User: The target is an SRPBCC family protein from Pseudonocardia: MPRLYVSGIVPAPVEEVWAKIRDFNEMPSWHSNVEKSSLDTGVSGAEVGAVRRLVLADGREALERLVALDDGDHTFTYKLIGSPFPGLRRYVATLRLAPVTGSNQTFLEWWSEYDADANDETSLAQTFTGAVYESGIKALQEYFTG

The starting design is a 76-residue minibinder: MSDDDRPEVSRLHARRTPDGAMEVEVLARYGDDYQYAKFEVAEGESVTVEVAGLRIDARFVDNILHVFVRLADDDR

Where do they meet?

Advisor: Binder strand 6 pairs with the target strand running from Arg3 to Ile9. On one face, binder Leu65 and Val67 join strand 1 around target Tyr5. On the other, binder Ile64, His66 and Phe68 reach toward the target's helical residues. All structures and binding changes here are computed predictions, not observations. Each variant edits the best binder so far, the reference, and is compared with it.

User: What does L65A+V67A+R70N do?

Advisor: Leu65 and Val67 both pack on target Tyr5, while Arg70 has no lasting contact. The variant scores far below the reference and cannot be placed reliably. Two alanines probably leave too little surface to cradle the tyrosine ring.

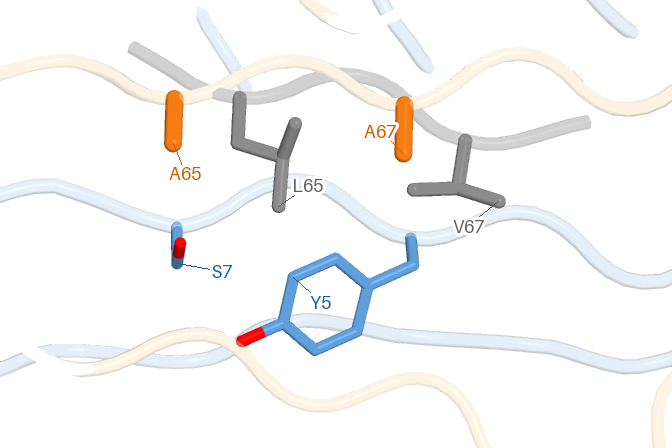
Close-up of L65A+V67A by target Tyr5 and Ser7, with old side chains gray, new ones orange and target residues blue. Dashes in these pictures mark polar contacts in a single prediction; a bond that most other predictions lack is treated as absent in the text.

User: And H66R+V67A+F68A?

Advisor: His66 touches target Val6 and Thr129 and hydrogen-bonds to Glu134. Val67 meets target Tyr5, and Phe68 lies against target Leu4, Thr122 and Ala125. This ranks much worse, with no dependable pose. The alanines likely strip packing from both faces of the strand.

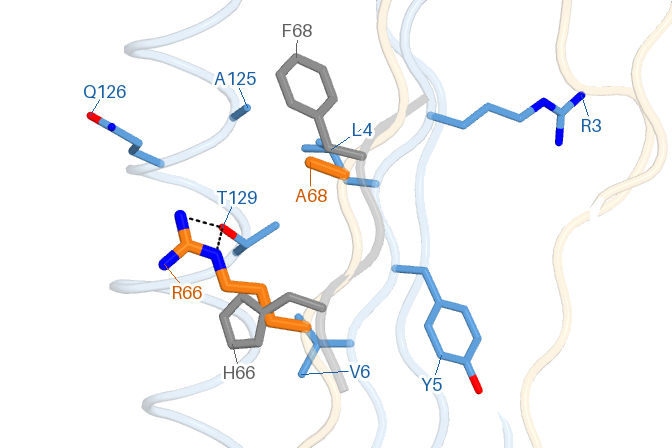
H66R+F68A near target Leu4, Val6, Ala125 and Thr129.

User: How about L12D+A14L+L65T?

Advisor: All three original residues touch target Tyr5. The change is predicted to be strongly deleterious, and the binder's position becomes uncertain. Aspartate and threonine may make the ring's surroundings too polar, or Leu14 may crowd it.

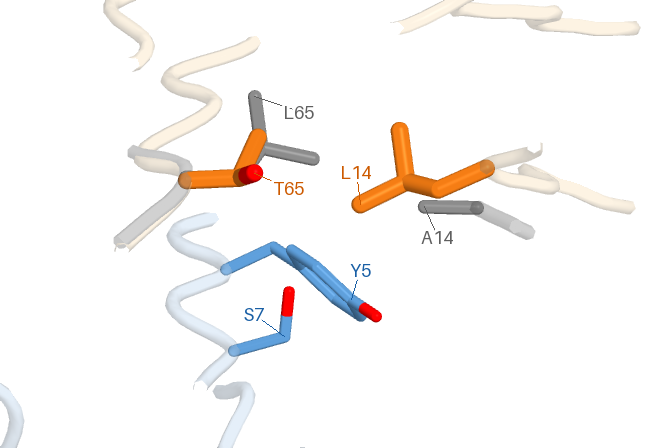
A14L+L65T beside target Tyr5 and Ser7.

User: What happens with I64Y+H66L?

Advisor: Ile64 rests on target Glu134 and Lys138, and His66 hydrogen-bonds to that same glutamate. The pair underperforms badly in silico, without a convincing complex. Leucine cannot supply the hydrogen bond, and tyrosine may fit poorly against the helix.

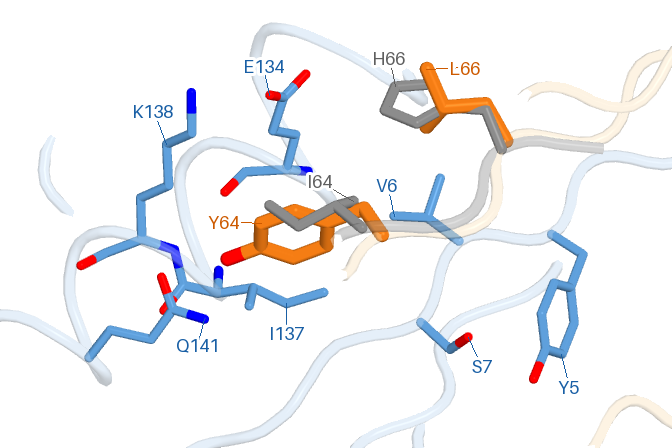
I64Y+H66L, overlaid on the reference pose, with target Val6, Glu134 and Lys138.

User: What about F68Y+R70H?

Advisor: Phe68 sits among target Leu4, Thr122 and Ala125, whereas Arg70 holds no steady contact. The result falls far below the reference, and no reliable pose emerges. This largely nonpolar spot may not accommodate a hydroxyl, though His70 could also contribute.

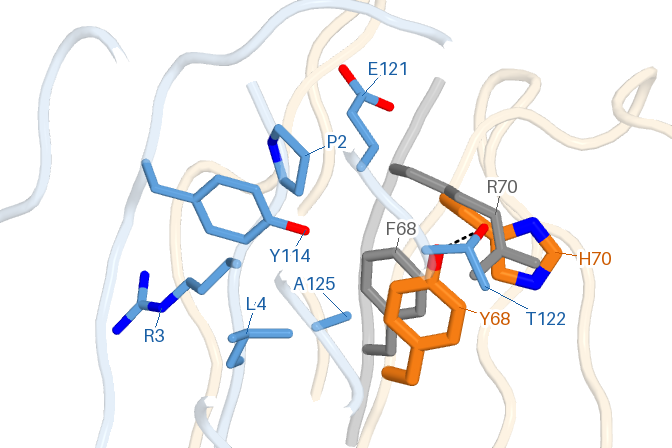
F68Y+R70H with target Leu4, Glu121, Thr122 and Ala125.

User: How does M22R+N63K+V67E fare?

Advisor: Met22 contacts target Phe107, Asn63 grazes target Ser7 through Ile9, and Val67 packs on target Tyr5. It ranks far worse, with the docking unresolved. Placing charges against aromatic rings, at the cost of shedding their water, is a plausible cause.

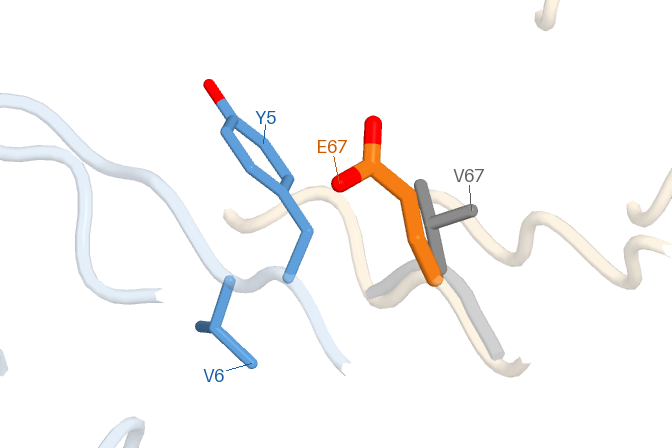
V67E, overlaid on the reference pose, by target Tyr5 and Val6.

User: And S10Y+I64F+F68L?

Advisor: Ser10 brushes target Arg3, Ile64 meets target Glu134 and Lys138, and Phe68 covers target Leu4, Thr122 and Ala125. The variant scores well below the reference. Tyr10 remains marginal, and Phe64 additionally reaches target Ile137 and Gln141, but Leu68 loses target Thr122. Wider contact at 64 may not compensate for poorer filling at 68.

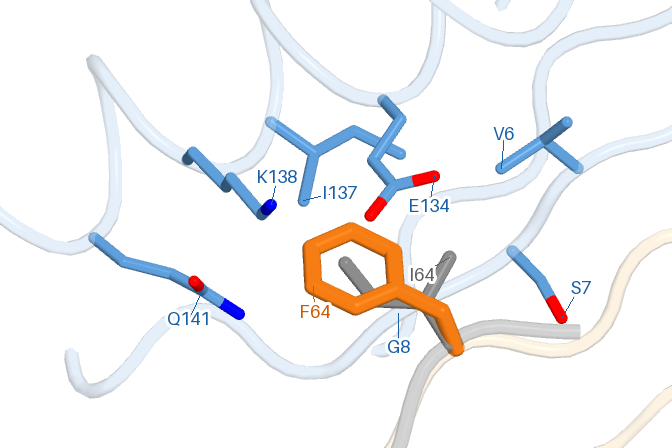
I64F against target Glu134, Ile137, Lys138 and Gln141.

User: What comes of V9R+L12K+V67F?

Advisor: Val9 packs on target Arg3, and Leu12 and Val67 on target Tyr5. The prediction is strongly deleterious, with no trustworthy placement. New positive charges near target Arg3 could be repelled, and a rigid ring at 67 might crowd the tyrosine.

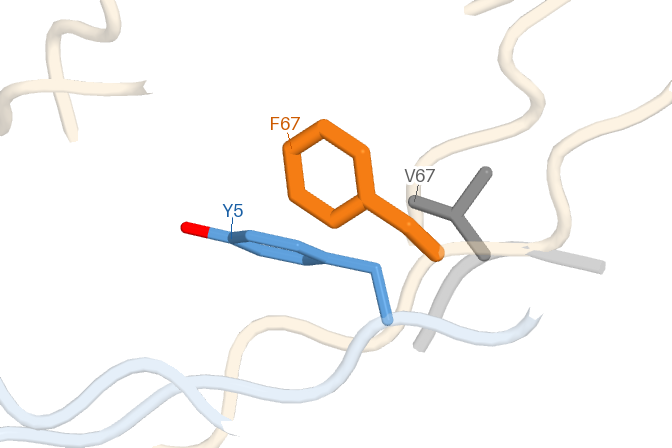
V67F beside target Tyr5.

User: What about Y34L+F68A?

Advisor: Tyr34 has no regular target contact, while Phe68 packs on target Leu4, Thr122 and Ala125. This ranks much worse and yields no credible pose. Removing the Phe68 ring is the likelier cause, although Leu34 could affect the binder's fold.

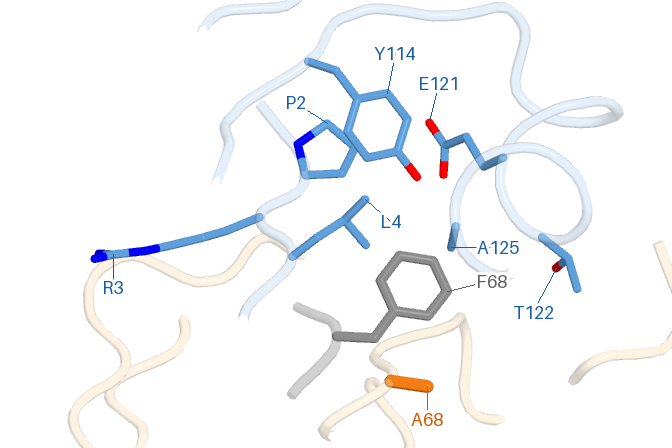
F68A near target Leu4, Thr122 and Ala125.

User: And I64H+H66R?

Advisor: Both original side chains touch target Glu134, with His66 also against target Val6 and Thr129. The variant underperforms by a wide margin in silico, its pose uncertain. Arginine could pair with glutamate in principle, but may not fit His66's space, and His64 gives up a nonpolar surface.

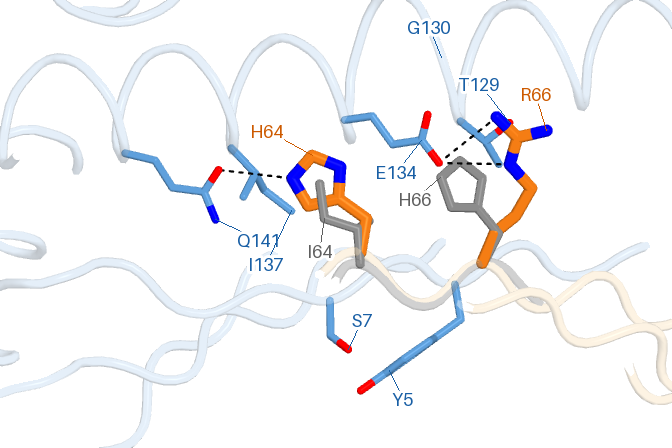
I64H+H66R with target Thr129, Glu134 and Ile137.

User: What does L65F+V69I do?

Advisor: Leu65 packs on target Tyr5 and makes a backbone hydrogen bond to target Ser7. Val69 both packs on and backbone-bonds to target Arg3. The variant scores far above the reference and replaces it. Phe65 keeps the same partners, Ile69 retains only the backbone bond, and binder Ile64 lets go of target Lys138. Aromatic packing between Phe65 and the tyrosine may explain the gain, but the edits are not separated.

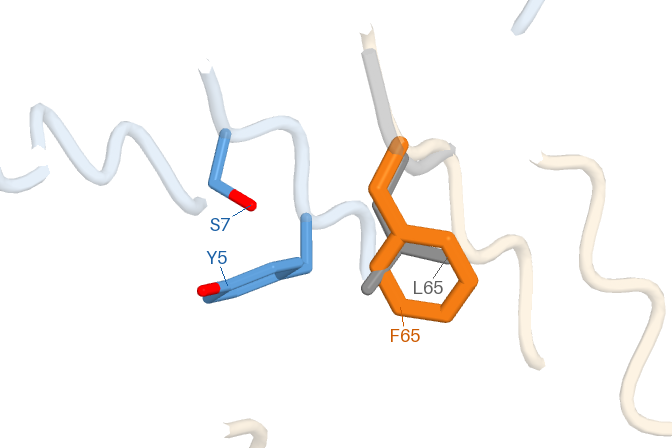
L65F beside target Tyr5 and Ser7.

User: From there, what about V9L+F65L+I69L?

Advisor: Val9 and Ile69 make backbone hydrogen bonds to target Arg3, which Val9 also packs on, and Phe65 meets target Tyr5. This is predicted to be highly deleterious, leaving no clear pose. Likely costs are the lost ring and the loss of two beta-branched residues, which favor strands.

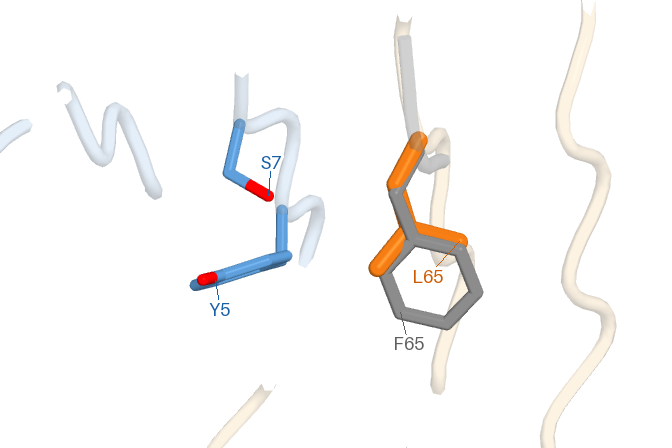
F65L by target Tyr5 and Ser7.

User: How does V9D+R16F+D62E compare?

Advisor: Val9 contacts target Arg3, Arg16 packs on target Ile9, and Asp62 forms a salt bridge with target Lys138. It ranks far worse. Asp9 only skims target Arg3, though binder Ser10 gains a hydrogen bond there. Phe16 still meets target Ile9, and Glu62 keeps the bridge but approaches target Glu134. Lost packing at 9 and repulsion at 62 may both matter.

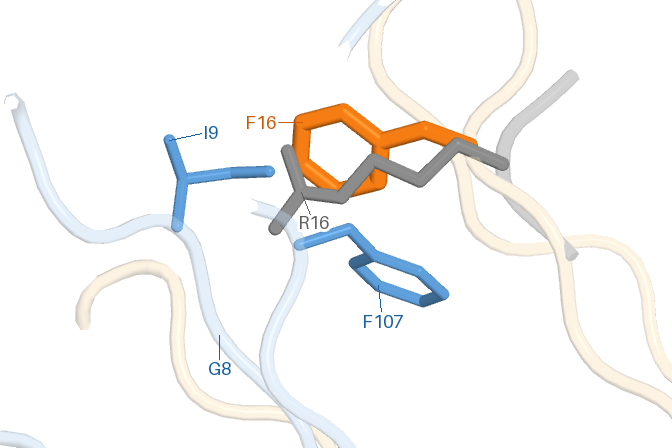
R16F near target Gly8, Ile9 and Phe107.

User: And L12W+L54F+V67M?

Advisor: Leu12 and Val67 pack on target Tyr5, while Leu54 has no consistent contact. The variant outperforms the reference in silico and is carried forward. Trp12 spans target Arg3, Tyr5 and Trp111, Met67 keeps valine's contacts, and Phe54 stays off the interface. Binder Ile64 trades target Ile137 for Lys138. The broad tryptophan ring may help, though no edit is isolated.

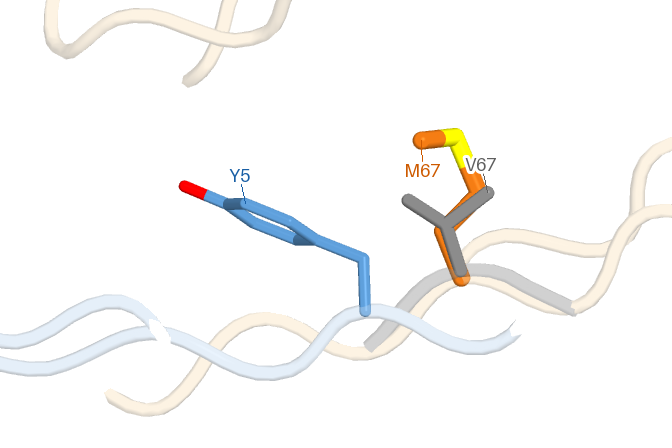
V67M beside target Tyr5.

User: What happens with R16H+I64L+F65H?

Advisor: Arg16 touches target Ile9, Ile64 target Glu134 and Lys138, and Phe65 target Tyr5. The set scores far below the reference. His16 loses its contact, Leu64 adds target Ile137, and His65 gains a hydrogen bond to target Ser7 but stops packing on Tyr5. Binder His66 also loses target Thr129 and its bond to Glu134. New contacts, including those of binder Trp12 and Ala14 with the target strand, apparently cannot offset these losses.

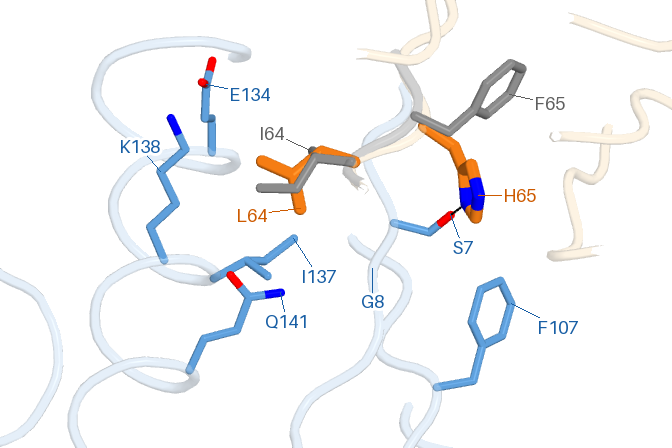
I64L+F65H with target Ser7, Glu134, Ile137 and Lys138.

User: What about N63Y+F65L+R76D?

Advisor: Asn63 lightly touches target Ser7 through Ile9, Phe65 packs on target Tyr5, and Arg76 forms a salt bridge with target Glu121. This ranks much worse. Tyr63 stays peripheral and Leu65 keeps its partners, but Asp76 loses the bridge and binder Arg16 leaves target Ile9. The smaller side chain at 65 and the reversed charge are both plausible causes.

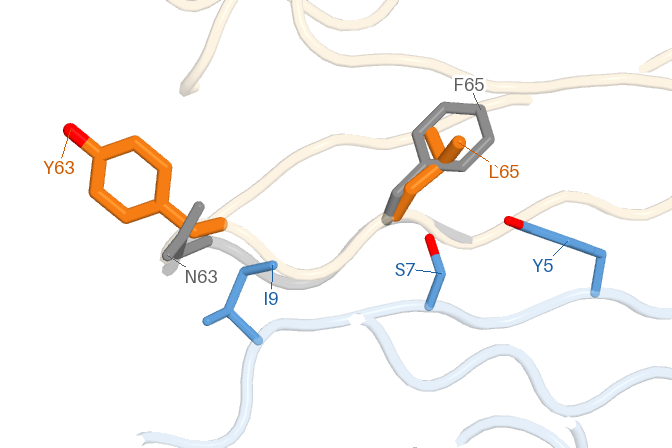
N63Y+F65L near target Tyr5, Ser7 and Ile9.

User: And E40D+M67V?

Advisor: Glu40 has no persistent contact, and Met67 packs on and backbone-bonds to target Tyr5. The change is predicted to be neutral, so the reference stays. Asp40 remains off the interface, and Val67 keeps both interactions. Binder Ile64 gains target Ile137, while Trp12 loses target Arg3 and Trp111. Methionine therefore seems dispensable, and those extra tryptophan contacts do not clearly explain the earlier gain.

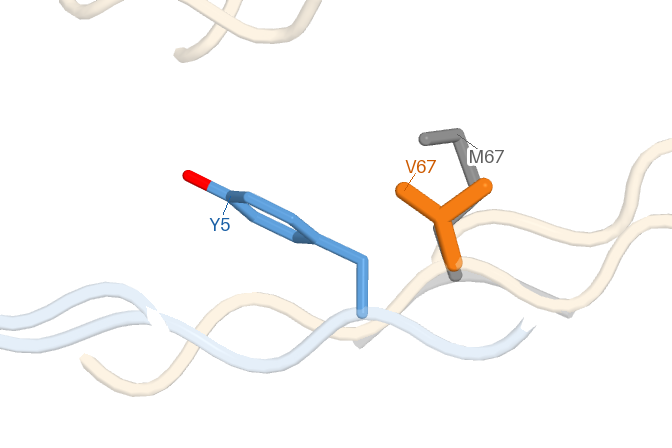
M67V beside target Tyr5.

User: Which design is best overall?

Advisor: The one carrying L12W+L54F+L65F+V67M+V69I, which ranks far better than the start and has a confidently predicted interface: MSDDDRPEVSRWHARRTPDGAMEVEVLARYGDDYQYAKFEVAEGESVTVEVAGFRIDARFVDNIFHMFIRLADDDR

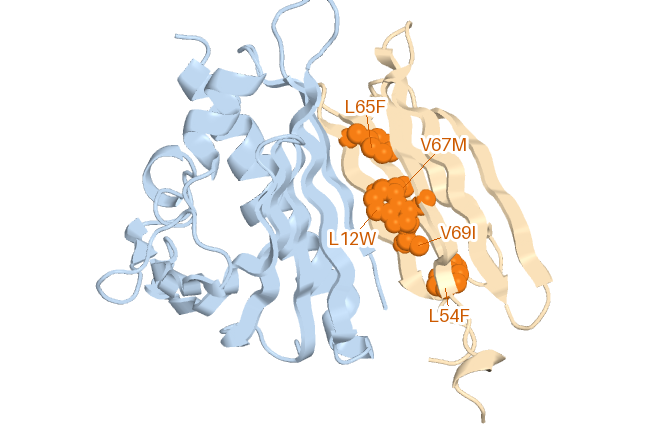
The final complex, with the target pale blue, the binder pale orange and side chains that differ from the start as orange spheres.

User: What does this target want from a binder?

Advisor: The predictions favor a strand whose positions 65, 67 and 69 pair through the backbone with target Ser7, Tyr5 and Arg3. Around target Tyr5 they favor nonpolar packing: phenylalanine at 65, valine or methionine at 67, and tryptophan at 12 with alanine at 14. Near target Arg3, they favor beta-branched residues at 9 and 69.

On the other face, they favor Ile64 against the helix, His66 bonded to target Glu134, and Phe68 against target Leu4, Thr122 and Ala125. Binder Arg16 on target Ile9 and Arg76 opposite target Glu121 support the edges.

Since edits come in groups, individual preferences remain inferences. The predictions argue against small or charged residues around target Tyr5, replacing His66 or Phe68, and giving up central packing for extra peripheral contacts.